User: What surface does this minibinder cover on its target, a Gp36 family phage protein from Sphingobacterium?

Target: MSFITKEELKTVSTLEIVNLITGTEDSIVEDIIDESVELMENYLFQYYDTDTIFSAIGKARKKIVVRLLKKIVIHEIFVRRSRVMNQTVKDGYDEAIALLESAGTGEIKLDLPSKIVDSDGDGVPDKEVSFLKLGSNKNYPNHW

Starting binder: SPLTLEEILDRIVEMVEQKVPNEEFVESVKEAAANIESKDELIPLGAFVAYLLSENEDISEETLQELAEAFIERLKAQ

Advisor: It covers a mostly helical surface where the target's nonpolar Ile17, Leu20, Ile21, Ile74, Ile77 and Phe78 are bordered by positively charged Arg67, Lys70, Lys71 and Arg81. The binder's third helix makes most of the contact, helped by its first and fourth. All structures and outcomes here are computed predictions, not laboratory measurements. Each design mutates the best binder so far, called the parent, and is compared with it.

User: Does Pro44→Asp improve binding?

Advisor: No, a regression is predicted. Pro44, in the third helix, rests against target Phe78, Arg81 and Ser82, and the mutant has no reliable placement. A carboxylate probably sits poorly beside the aromatic ring, even with an arginine nearby.

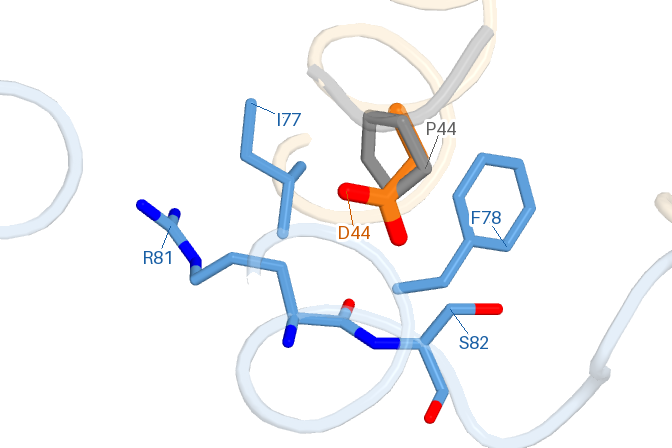
Pro44→Asp is overlaid on the parent's pose, with the old side chain gray, the new one orange, and target Ile77, Phe78, Arg81 and Ser82 blue. These views use one predicted model apiece and draw its polar contacts as dashes; the discussion ignores those that don't recur across predictions.

User: Is the effect of Tyr51→Lys/Leu64→Val on affinity positive, negative or null?

Advisor: Strongly negative, as modelled. Binder Tyr51 lies against target Lys70, Lys71 and Ile74 and hydrogen-bonds to Lys71, while Leu64 only grazes target Ile17. No convincing complex forms for the mutant. Placing a lysine among lysines is the likelier cause, though neither mutation is tested alone.

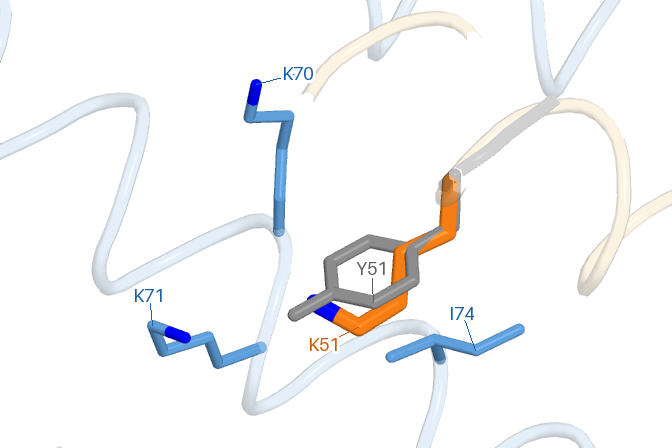
Tyr51→Lys is overlaid on the parent's pose beside target Lys70, Lys71 and Ile74.

User: Does Glu6→His/Glu55→His impair binding?

Advisor: Yes, predicted binding is severely impaired. In the parent, Glu6 touches target Val84, and Glu55 forms salt bridges with target Arg67 and Lys70. The mutant's position is uncertain. Histidine cannot supply that negative charge, which may explain part of the pair's effect.

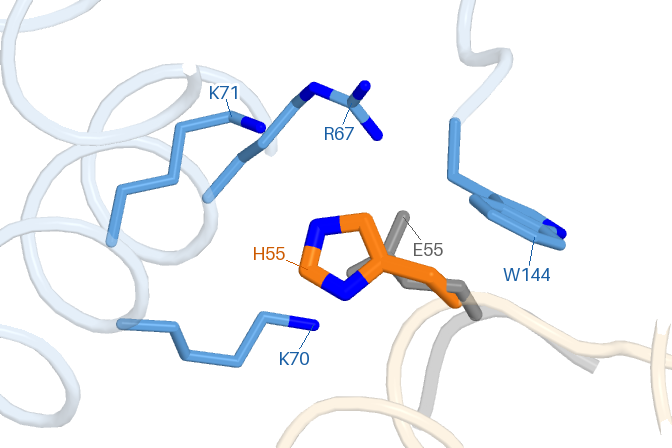
Glu55→His is overlaid on the parent's pose near target Arg67, Lys70 and Lys71.

User: Is Ala47→Gly/Leu75→Tyr an improvement?

Advisor: No, predicted binding is about the same. Ala47 sits against target Ile77, whereas glycine just brushes Val18 and Ile74. Leu75 meets target Thr22, whereas tyrosine skims Ile21. New contacts may compensate: binder Ile43, Phe48 and Ala50 reach target Arg81, Thr88 and Thr14, respectively.

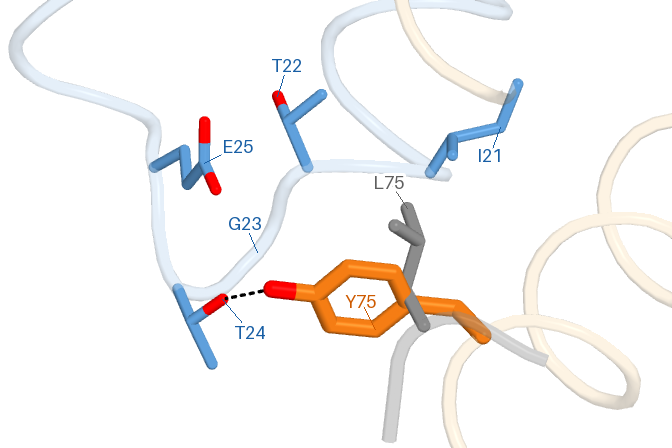
Leu75→Tyr is shown with target Ile21, Thr22 and Glu25.

User: What effect does Asp10→Glu/Leu75→Met have on affinity?

Advisor: Essentially none is predicted. Binder position 10 loses a faint contact with target Asn86, and methionine touches target Thr22 more lightly than leucine does. Neither contact seems decisive in this parent.

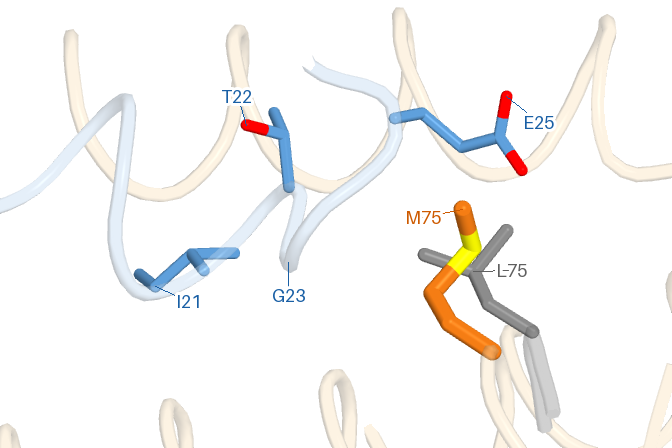
Leu75→Met appears beside target Ile21, Thr22 and Glu25.

User: Does Asp40→Gln/Ile43→Lys weaken binding?

Advisor: Yes, weaker binding is expected, with no dependable pose. Glutamine removes the charge behind Asp40's salt bridge to target Arg81, and lysine puts a charge where Ile43 nestles against target Thr22. Either could be responsible.

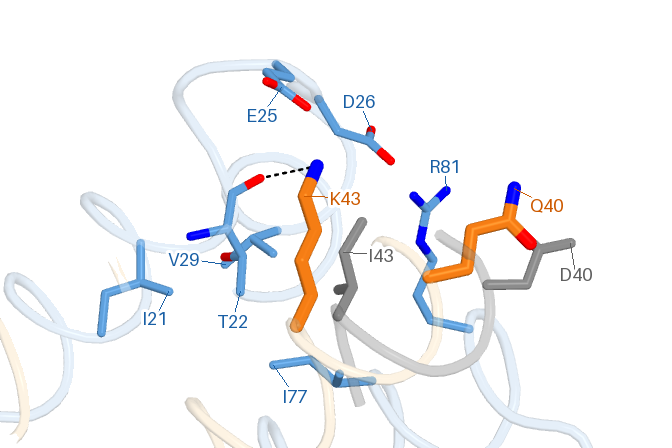
Asp40→Gln/Ile43→Lys is shown with target Ile21, Thr22, Glu25 and Arg81.

User: Does Glu62→Asp/Glu69→Leu bind better?

Advisor: Yes, an improvement is predicted, and this design becomes the parent. Neither glutamate, both in the fourth helix, has a lasting target contact, nor does Asp62. Leu69, however, settles against target Ile4 and Lys6, and binder Leu75 gains target Ile21. Leucine suits both an isoleucine and the hydrocarbon stem of a lysine, so it plausibly extends the interface, although its contribution is not isolated.

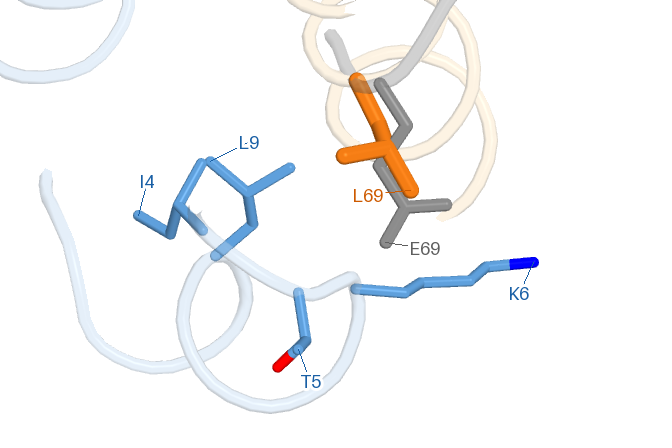
Glu69→Leu is shown with target Ile4, Thr5, Lys6 and Leu9, the earlier binder overlaid on the new pose.

User: Is Pro44→Lys positive, negative or neutral for affinity?

Advisor: Negative, by prediction. Lysine keeps contact with target Phe78 and Arg81 and hydrogen-bonds to Ser82 and the Val84 backbone. Binder Ser54 also gains contact with target Lys70, and Glu55 a salt bridge to target Arg67. But binder Leu5 and Ala47 lose target Val84 and Ile77, suggesting that the added interactions do not repay the lost nonpolar packing.

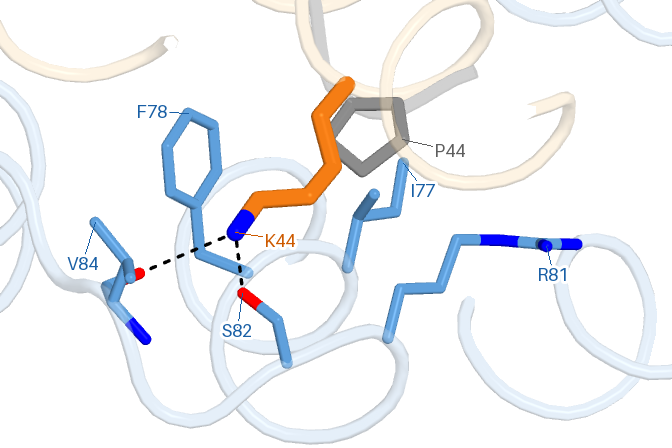
Pro44→Lys appears among target Phe78, Arg81, Ser82 and Val84.

User: Does Glu6→Leu/Gln65→Arg impair binding?

Advisor: No, modelled binding is left intact. Leucine sits more fully against target Val84 than glutamate does, while arginine gives up Gln65's contact with target Leu9 and Lys10. The two may cancel, and the parent stays.

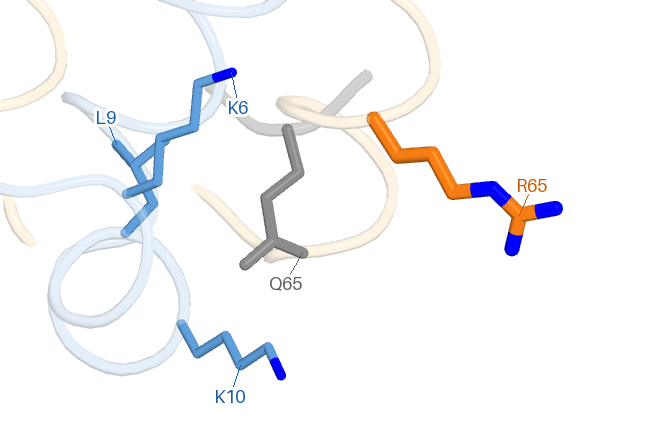
Gln65→Arg is shown with target Lys6, Leu9 and Lys10.

User: Does Ala47→Val/Lys76→Ala represent an improvement?

Advisor: No, it is a large predicted regression, without a trustworthy pose. Ala47 lies against target Ile77, while Lys76 only brushes target Phe3 and Glu25. Since glycine is tolerated at 47 in an earlier design, branched valine may be too bulky there, but losing Lys76 could also matter.

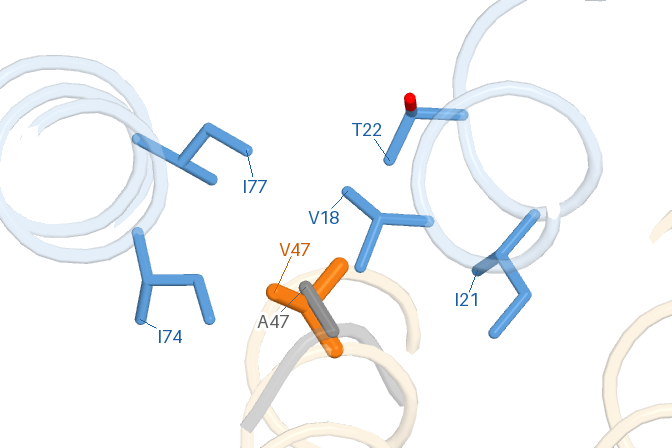
Ala47→Val appears among target Val18, Ile21, Ile74 and Ile77.

User: Which way does Leu75→Tyr alone move affinity, if at all?

Advisor: Downward, in the prediction. Leucine's packing against target Ile21 gives way to a glancing contact with Glu25. Binder Lys39 and Asp40 lose salt bridges to target Glu25 and Arg81, and Leu64 leaves target Ile17, although Ala50 and Ser54 gain contacts. The earlier neutral design with this tyrosine has another parent and also carries Gly47, so the cost appears to depend on context.

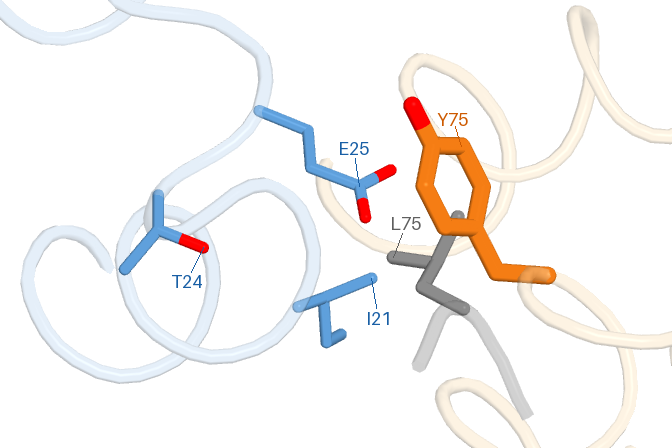
Leu75→Tyr is shown with target Ile21, Thr24 and Glu25.

User: Does Ala50→Ile impair binding?

Advisor: No, it improves predicted binding and is carried forward. Alanine scarcely reaches target Thr14, Ile17, Val18 and Ile21, whereas isoleucine fits against the last three, apparently filling spare hydrophobic space. Binder Gln65 also gains target Lys6. The benefit comes despite binder Lys39 losing its salt bridge to target Glu25, and Leu64 its contact with target Ile17.

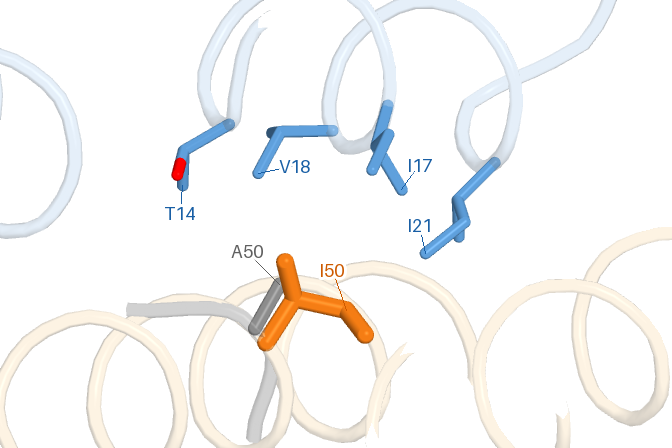
Ala50→Ile appears with target Thr14, Ile17, Val18 and Ile21.

User: Is Leu52→Lys/Phe71→Ala an improvement?

Advisor: No, computed binding is far worse. Binder position 52 grazes target Thr88 either way, but Ala71 hardly reaches target Ile21, which phenylalanine covers. Also gone are binder Leu5's contact with target Val84, Tyr51's hydrogen bond to target Lys71 and Glu55's salt bridge to target Lys70. Removing the ring may loosen the whole interface, though the new lysine could contribute.

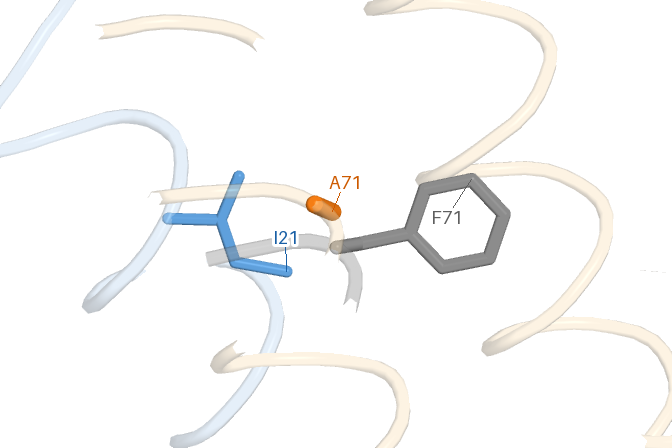
Phe71→Ala is shown beside target Ile21.

User: Is the effect of Asp10→Gln/Asp62→Tyr positive, negative or null?

Advisor: Negative, as computed. Binder position 10 loses its faint touch on target Asn86, and position 62 remains at the fringe of target Lys6, which gains a salt bridge from binder Glu66. These contacts do not explain the decline.

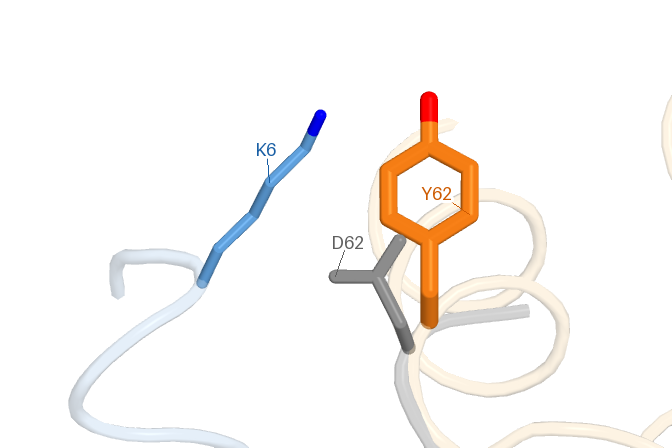
Asp62→Tyr appears near target Lys6.

User: Does Gly46→Asp/Leu52→Tyr harm binding?

Advisor: Yes, predicted binding falls sharply, and no clear bound arrangement emerges. In the parent, Gly46 and Leu52 lightly touch target Ile21 and Thr88, respectively. Aspartate would add bulk and charge beside a hydrophobic residue, a plausible penalty that cannot be separated from the tyrosine's effect.

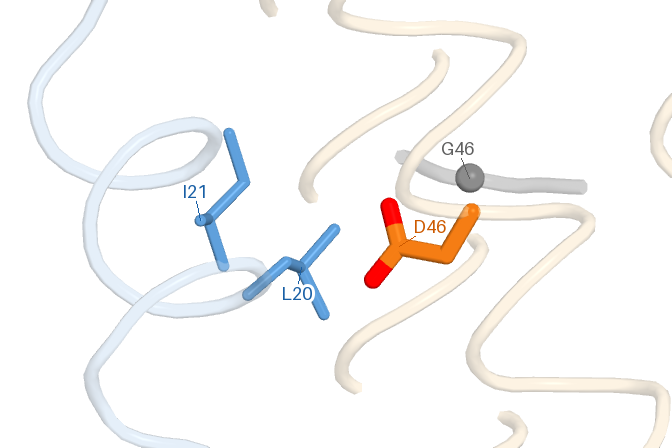
Gly46→Asp is shown with target Leu20 and Ile21.

User: Does Ile43→Val/Glu66→Arg improve binding?

Advisor: No, a regression is expected. Binder position 43 still meets target Thr22, and 66 still skims target Lys6. Binder Leu5 loses target Val84, while Lys39 and Glu55 gain salt bridges to target Glu25 and Lys71. Arginine may repel the nearby lysine, but the contacts give no clear answer.

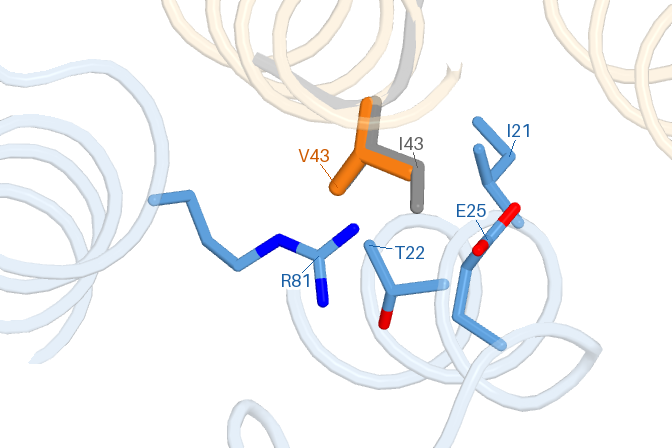
Ile43→Val appears with target Ile21, Thr22, Glu25 and Arg81.

User: What is the effect of Leu9→Met/Ile43→Ala on affinity?

Advisor: Positive, in the prediction, so this becomes the parent. Met9 retains leucine's contacts with target Phe78 and Asn86, and Ala43 still meets target Thr22. Binder Asp10 gains a hydrogen bond to target Asn86, and Glu55 a salt bridge to target Lys71. Meanwhile, Pro44 loses target Arg81 and Ser82, and Ala47 loses target Ile77. Flexible methionine and smaller alanine may let the binder settle differently, but neither can be credited alone.

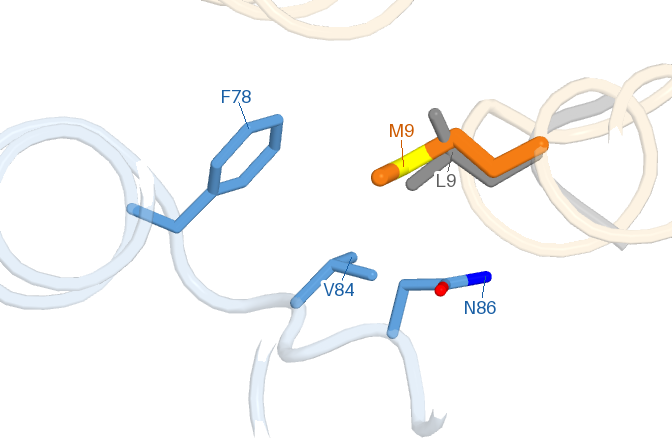
Leu9→Met is shown with target Phe78, Val84 and Asn86.

User: Which design is best overall?

Advisor: The one carrying Leu9→Met/Ile43→Ala/Ala50→Ile/Glu62→Asp/Glu69→Leu. It is predicted to bind far better than the starting design, with a confidently modelled interface.

Final binder: SPLTLEEIMDRIVEMVEQKVPNEEFVESVKEAAANIESKDELAPLGAFVIYLLSENEDISEDTLQELALAFIERLKAQ

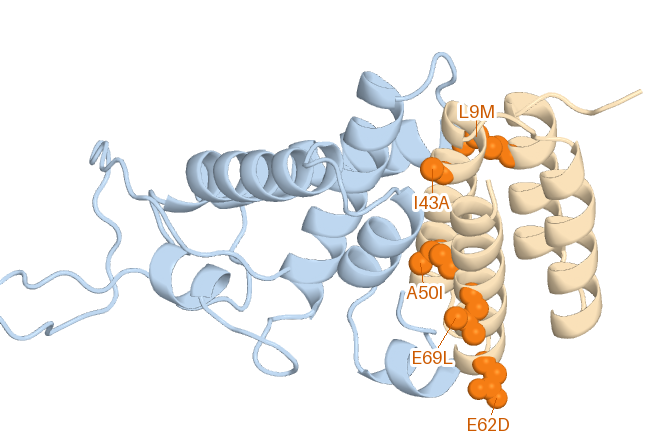
The final complex shows the target in pale blue and the binder in pale orange, with side chains that differ from the start as orange spheres.

User: What does this target want from a binder?

Advisor: The predictions favor nonpolar side chains sized to its surface. The clearest case is binder Ile50 against target Ile17, Val18 and Ile21, with binder Phe71, Ile72 and Leu75 also gathered around Ile21. Binder Met9, Pro44 and Phe48 cover target Phe78, and Leu69 extends the interface to target Ile4 and Leu9. Target Lys70 and Lys71 suit hydrogen-bonding and acidic partners, supplied by binder Tyr51, Ser54 and Glu55.

They also favor keeping binder positions 43, 46 and 47 small, although that evidence comes from paired mutations. They argue against replacing Pro44 with either charge, and against tyrosine at 75 once leucine there engages target Ile21. More tentatively, they discourage adding charge at 43 or 46, removing the rings at 51 and 71, or giving up the acids at 40 and 55.